Side-chain swaps in a minibinder against a Brevundimonas endonuclease domain-containing protein

The starting design was a 69-residue minibinder, with two helices joined by a loop, and the prediction could not place it reliably on its target, an endonuclease domain-containing protein from Brevundimonas. All structures and outcomes here were computed, and none was confirmed by experiment.

Target sequence: MRAPVLTQKRAKSLRRSMSPPEAAIWLRIRQRVPGRPTFRRQHAIGPFILDFYCASRKLAVEVDGGGHFDQAQAEHDRRRTVWLNGRGVRVVRLLASDVLRDADEAAETIWRHARGDLASEDEVP

Starting design: SETEKAVKEIIKEFIEEVKNLVKNMIEVVLAMIKEGFSKKDIKDIIEEFGKYFKAIVKYTREQLKEALQ

Computed backbone of the complex, before any changes:
């Protein structure tokens, strides 16, 4: 689904650069590998701009800047999640500090969610 | 003292956050070079890492001010 013109306008104006945790994730998930779902950067959807979005899996990935040095986490996260869940979009939220601590693990977490994320639930006792 | 313990922990966290930031910057920049990103793109990312460092410093200063009250 394409975002409204106004939201796409905002997406273009905000797409200047990535934060450090976003860059660390993007370099790991942007590769196009056969059989693996693909992600888009700073995808506009409805009134929101998502850090990363995988359309084939309806999976949004958000890097929250709610660490000690980035305090811009307001009601927007809750409102955004409710709106997205109402449209069948799942949301994975990662803390910027966790990403910077171990970006490989952050990317693997994203891949688990994209593959169906609950492959461990498919394991028989 | 309790104040000394709090200040030590704040500084320890600062050092750890800076270490992680520098490690990620090196990894990101080296990967971008290997993948053929432009010099401009690489400079932009380094600038963003610099902004992030300034945010860590600002946060640490506020934590120290609170601990010293």

Each variant was made from the best design so far. Target residues are called out as such, and all others belong to the binder.

Variant 1. L21F enlarged a hydrophobic residue in helix 1 that had no assignable contacts. The binder with L21F was predicted to be a weaker hit than the starting design. Its placement was also uncertain, so contacts could not explain the drop, and L21 stayed.

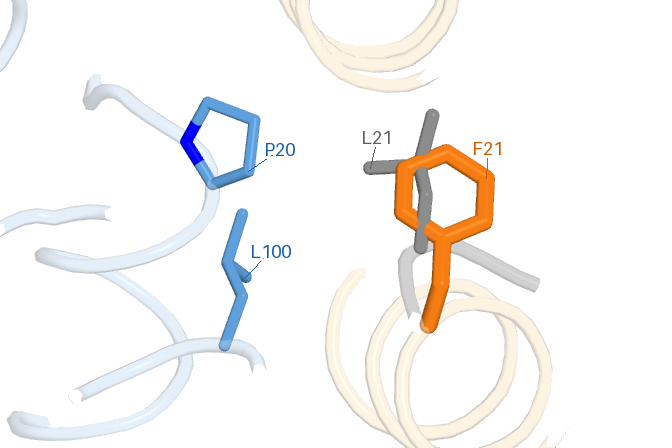
L21F near target P20 and L100, with the old side chain in gray, the new one in orange and target residues in blue. Each close-up shows one of several predicted models, with close polar atoms joined by dashes; the description keeps to bonds found in a majority of the models.

Variant 2. E17D shortened an acidic side chain in helix 1, again with no known partner. After E17D, the binder was expected to bind more loosely. It still lacked a dependable position, which left the cause open, and the swap was dropped.

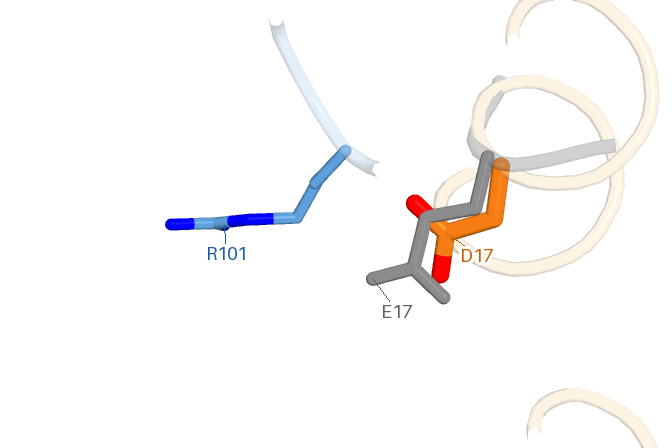
E17D near target R101, with the earlier binder laid onto the variant's pose.

Variant 3. M32Y put an aromatic ring late in helix 1, replacing a methionine whose contacts were unknown. According to the prediction, M32Y made the binder far better at holding the target. The binder now took a defined position, with Y32 grazing target M18, A23 and L27. Such light contact hardly explained so large a gain, though the stiffer side chain may have helped seat the helices. This became the best design so far.

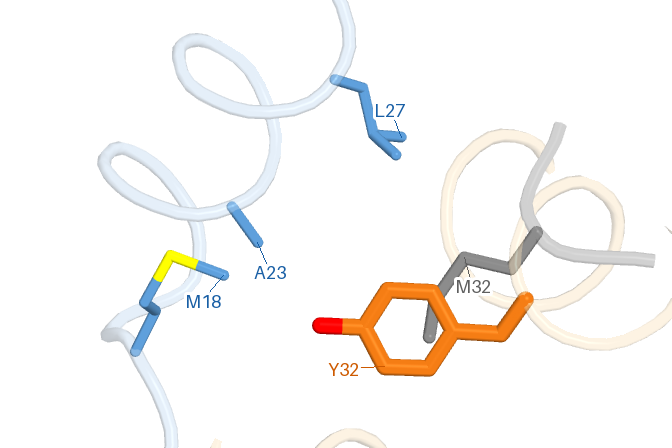
M32Y beside target M18, A23 and L27.

Variant 4. N20S shortened a polar residue in helix 1 that rested against target L100 and R101. The resulting binder was modelled as a far looser one than the best design so far, and was set aside. It lost its defined position, suggesting that in this sequence the asparagine's packing helped to anchor helix 1.

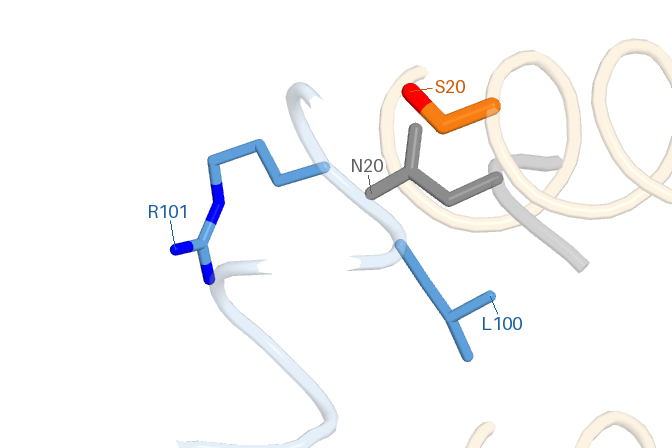
N20S beside target L100 and R101.

Variant 5. F37P changed a loop residue that only brushed target R30. The computed verdict on F37P was greatly reduced binding. No reliable placement remained, and F37 stayed. Since the old contact was slight, proline's restricted backbone may have disturbed the turn between the helices.

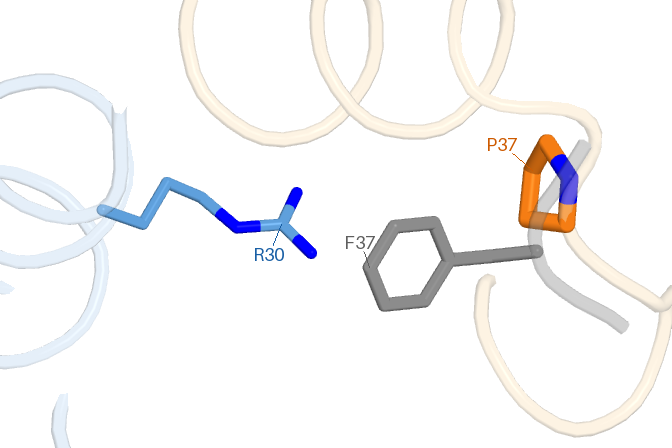
F37P near target R30, with the variant laid onto the earlier design's pose.

Variant 6. E48I replaced a helix 2 glutamate that lay against target S17 and P20. As a result of E48I, predicted affinity fell sharply. The binder no longer docked convincingly, and E48 stayed. A branched, nonpolar side chain may have fitted poorly where glutamate could pack with its stem and leave its charge in water.

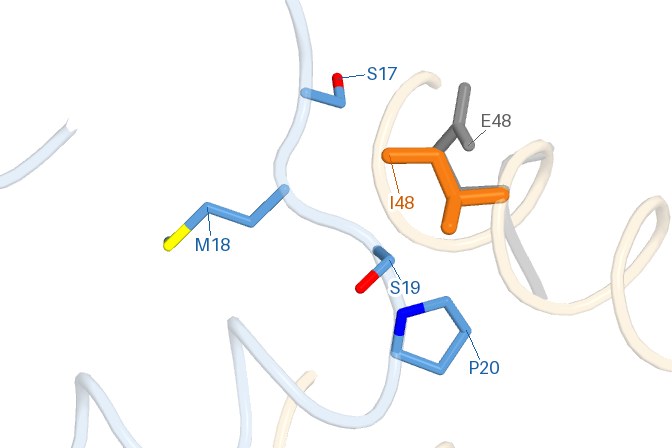
E48I near target S17, M18, S19 and P20, with the variant laid onto the earlier design's pose.

Variant 7. N20L/E27Q/E35I altered three helix 1 residues. N20 had packed against target L100 and R101, while E27 and E35 formed salt bridges with target R28 and R30, respectively. This binder was predicted to be a far weaker hit than the best design so far. It could not be placed reliably and was dropped. Removing both charge pairs was a plausible cause, but the swaps could not be separated.

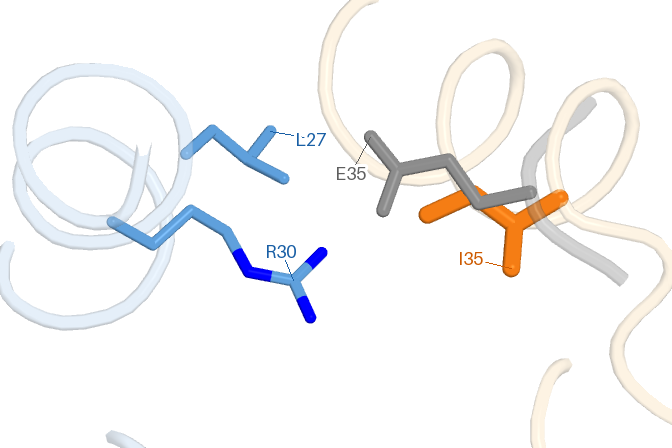
E35I near target L27 and R30, with the variant laid onto the earlier design's pose.

Variant 8. I45V/F49Y/Y52D reworked helix 2. I45 had grazed target M18 and A23, F49 had leaned on target P20, and Y52 had covered target P20, P21, A96 and L100. After these swaps, the binder was expected to bind more loosely. It sat differently, with V45 skimming target A23 and L27, Y49 skimming target M18, and D52 forming a salt bridge with target R41. The new charge pair apparently did not repay the lost packing, and none of the swaps was kept.

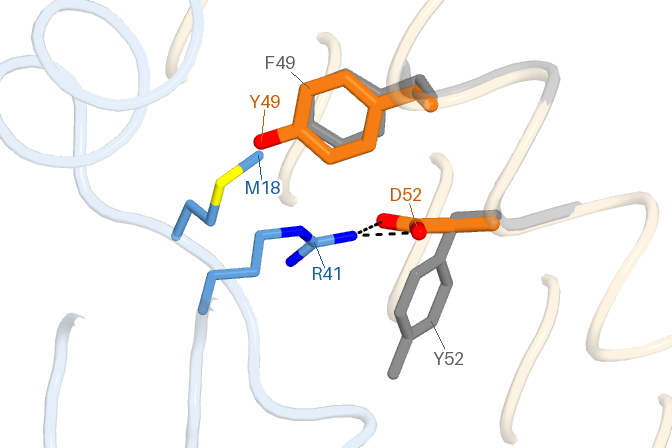
Y52D and F49Y near target M18 and R41, with the earlier binder laid onto the variant's pose.

Variant 9. E35R reversed the charge of the helix 1 residue paired with target R30. According to the prediction, E35R made the binder far worse at holding the target. Its position became uncertain, probably because an attraction had turned into repulsion between two arginines. The swap was dropped.

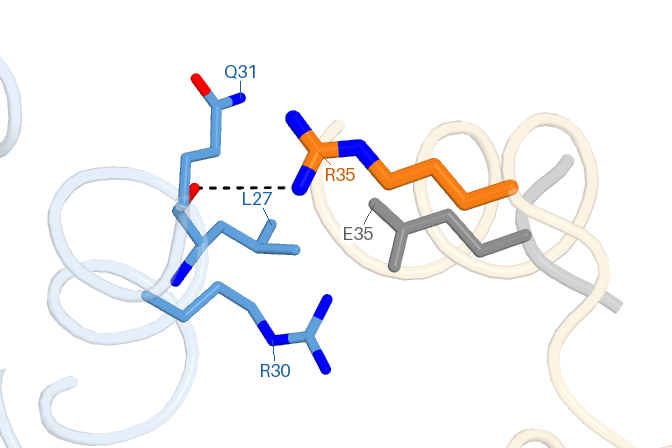
E35R near target L27, R30 and Q31.

Variant 10. E17R/N20S/E35D changed residues spread along helix 1. E17 had lightly touched target H68 and S97, N20 had rested on target L100 and R101, and E35 had paired with target R30. The resulting binder was modelled as a tighter one than the best design so far, and all three swaps were carried forward. The binder shifted, and S20 hydrogen-bonded to the backbone of target L100 and R101 while packing against the latter. D35 kept the salt bridge, I45 settled onto target P20, and Y59 left target H68. R17 lay close to target R101, a like-charge pairing that offered no obvious benefit. The hydrogen bonds may have helped, but N20S alone had fared badly, so any value of the serine seemed to depend on the accompanying swaps.

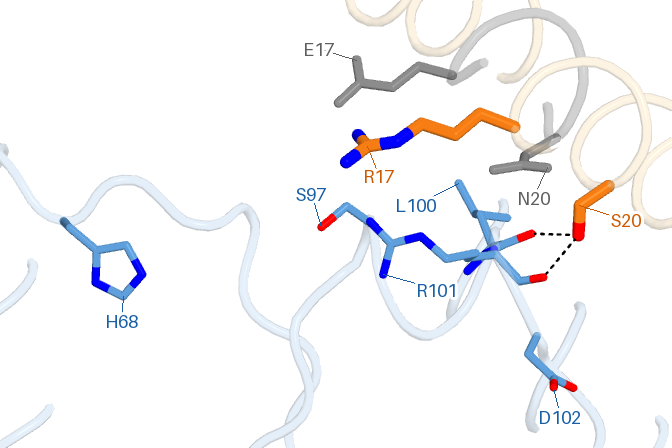
N20S and E17R near target H68, S97, L100, R101 and D102.

Variant 11. Y52F removed the hydroxyl from the helix 2 ring that covered target P20, P21, A96 and L100. The computed verdict on Y52F was reduced binding. F52 touched the same residues, so the contacts did not explain the loss. The hydroxyl may have suited a partly exposed edge of this patch, and Y52 stayed.

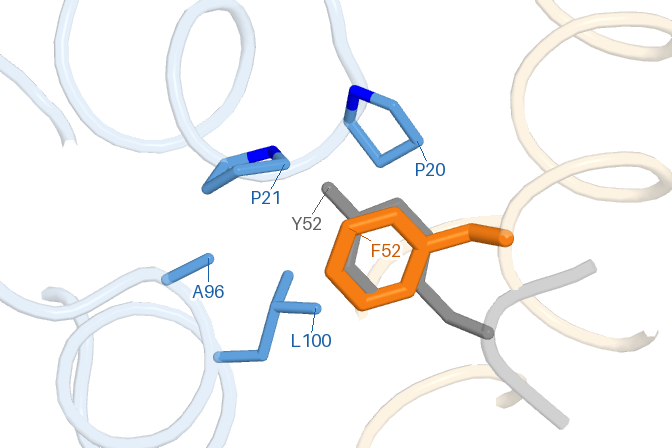
Y52F beside target P20, P21, A96 and L100.

Variant 12. E9D shortened a glutamate early in helix 1 that made no consistent contact with the target. With E9D, predicted affinity held about level. D9 also lacked a partner, as would fit a position outside the interface. Y32 packed more closely against target M18 without evident benefit, and the swap was not kept.

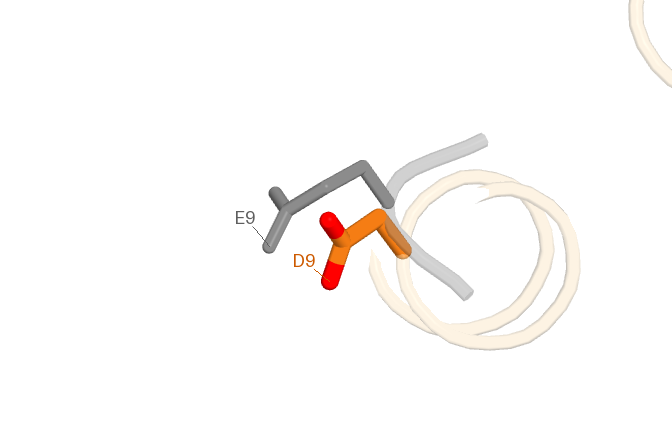
E9D, with no target residue close enough to be drawn.

Variant 13. N24I replaced a helix 1 asparagine that packed against target L100 and hydrogen-bonded to its backbone. The binder with N24I was predicted to be a stronger hit than the best design so far. I24 packed against target L100 and A103, while V28 lost its contact with target L27. Covering more nonpolar surface probably outweighed the lost hydrogen bond, since a polar group must give up water to form such a bond. N24I was carried forward.

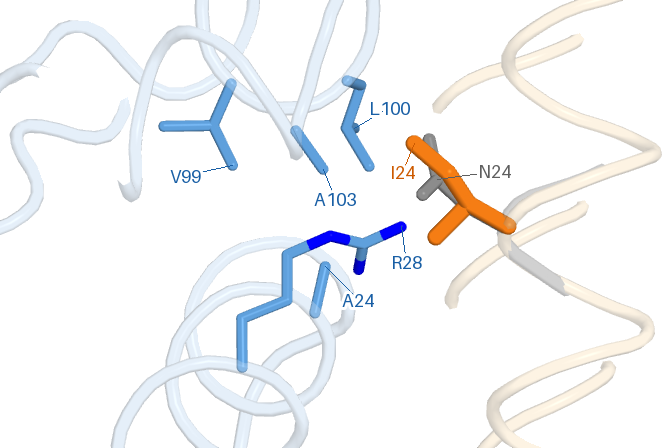
N24I among target A24, R28, V99, L100 and A103.

Variant 14. Y52D, now on its own, put a short acid in place of the ring spanning target P20, P21, A96 and L100. After Y52D, the binder was expected to bind more loosely. D52 reached only target L100. A small, charged group was probably a poor substitute for an aromatic face against proline rings, and Y52 stayed.

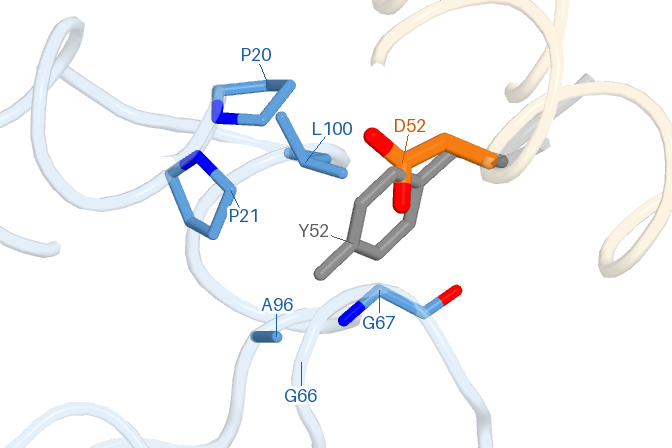
Y52D near target P20, P21, G66, G67, A96 and L100.

Variant 15. F37K placed a charge in the loop, where F37 by now had no regular contact with the target. According to the prediction, F37K left the binder about as good at holding the target as before. K37 found no partner either, although V28 regained its packing against target L27. The swap was not kept, but it suggested that the trouble with F37P had come from proline more than from losing the ring.

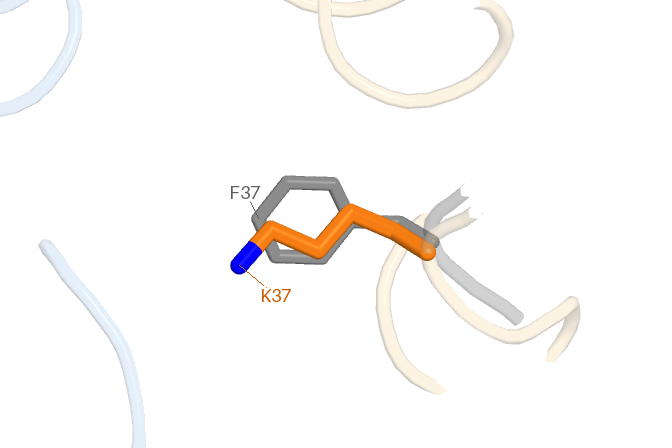
F37K, with no target residue close enough to be drawn.

Variant 16. R17K exchanged one positive side chain for another at the helix 1 position near target R101. The resulting binder was modelled as a far looser one than the best design so far. K17 made no lasting contact, Y52 lost target A96, and V28 gained target L27. Relieving a like-charge approach would ordinarily help, so the contacts explained this poorly. Arginine's longer reach or flat head group may have mattered, and R17 stayed.

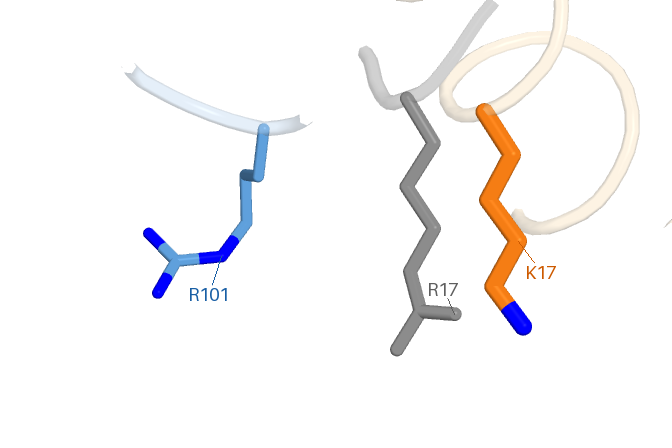
R17K near target R101.

Variant 17. I45Y enlarged a helix 2 residue that packed against target P20. The computed verdict on I45Y was greatly reduced binding. Y45 only brushed target M18, S19, P20 and A23. Farther away, S20 lost its hydrogen bond to target L100, I24 traded target A103 for target A24, Y52 lost target A96, and V28 gained target L27. The ring was probably too bulky, nudging both helices out of their fit, and I45 stayed.

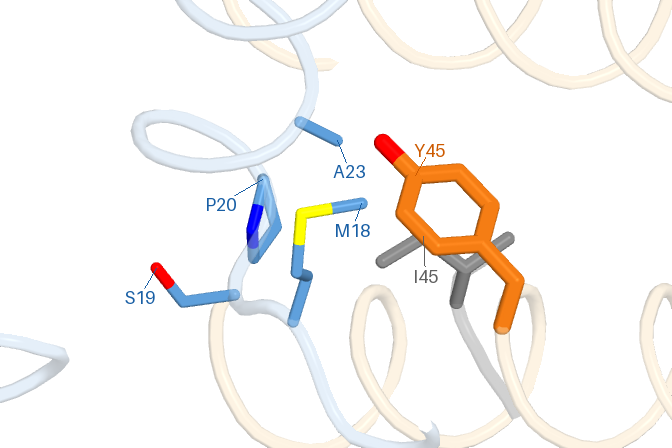
I45Y beside target M18, S19, P20 and A23.

Variant 18. R17F/E27A/Y52Q involved both helices. R17 had sat near target R101, E27 had paired with target R28, and Y52 had covered target P20, P21, A96 and L100. As a result of these swaps, predicted affinity dropped steeply. The binder had no dependable position and was set aside. Losing the arginine, a salt bridge and the aromatic packing could each have contributed.

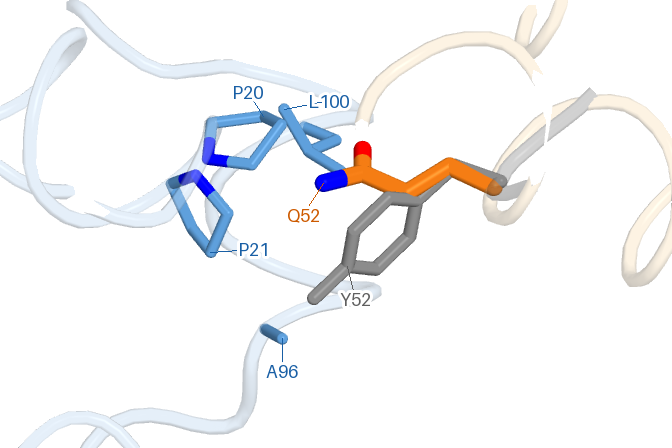
Y52Q near target P20, P21, A96 and L100, with the variant laid onto the earlier design's pose.

The best design overall was variant 13, carrying E17R/N20S/N24I/M32Y/E35D. It was predicted to bind far better than the starting design, with a confidently modelled interface.

Final design: SETEKAVKEIIKEFIERVKSLVKIMIEVVLAYIKDGFSKKDIKDIIEEFGKYFKAIVKYTREQLKEALQ

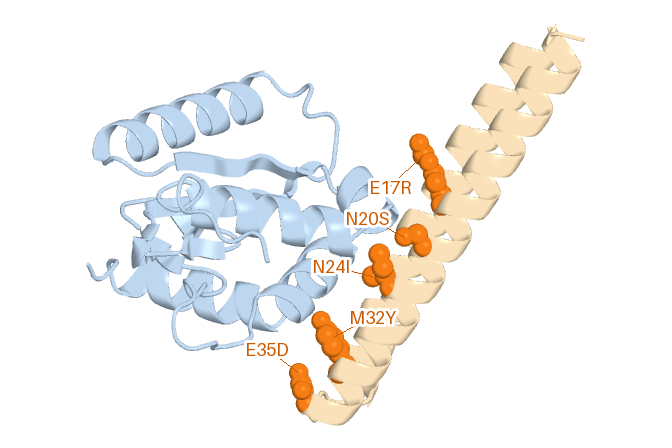
The final complex, with the target in pale blue, the binder in pale orange and the side chains that differ from the start as orange spheres.

Against this target, the predictions favored a nonpolar center with polar contacts around it. On helix 2, I45, E48, F49 and Y52 gathered around target P20, and tyrosine at 52, which also reached target P21, A96 and L100, outdid phenylalanine and aspartate. On helix 1, L21 and I24 covered target L100, with isoleucine preferred to asparagine at 24, while the small V28 and A31 met target A23 and L27. Acids at 27 and 35 paired with target R28 and R30. Serine at 20 bonded to the backbone of target L100 and R101, but was favored only when it arrived with R17 and D35. Tyrosine at 32 and arginine at 17 mattered more than their contacts suggested, whereas positions 9 and 37 tolerated aspartate and lysine, respectively. The predictions argued against proline at 37, a bulky ring at 45, isoleucine at 48, lysine at 17, a positive charge at 35 and giving up the tyrosine at 52.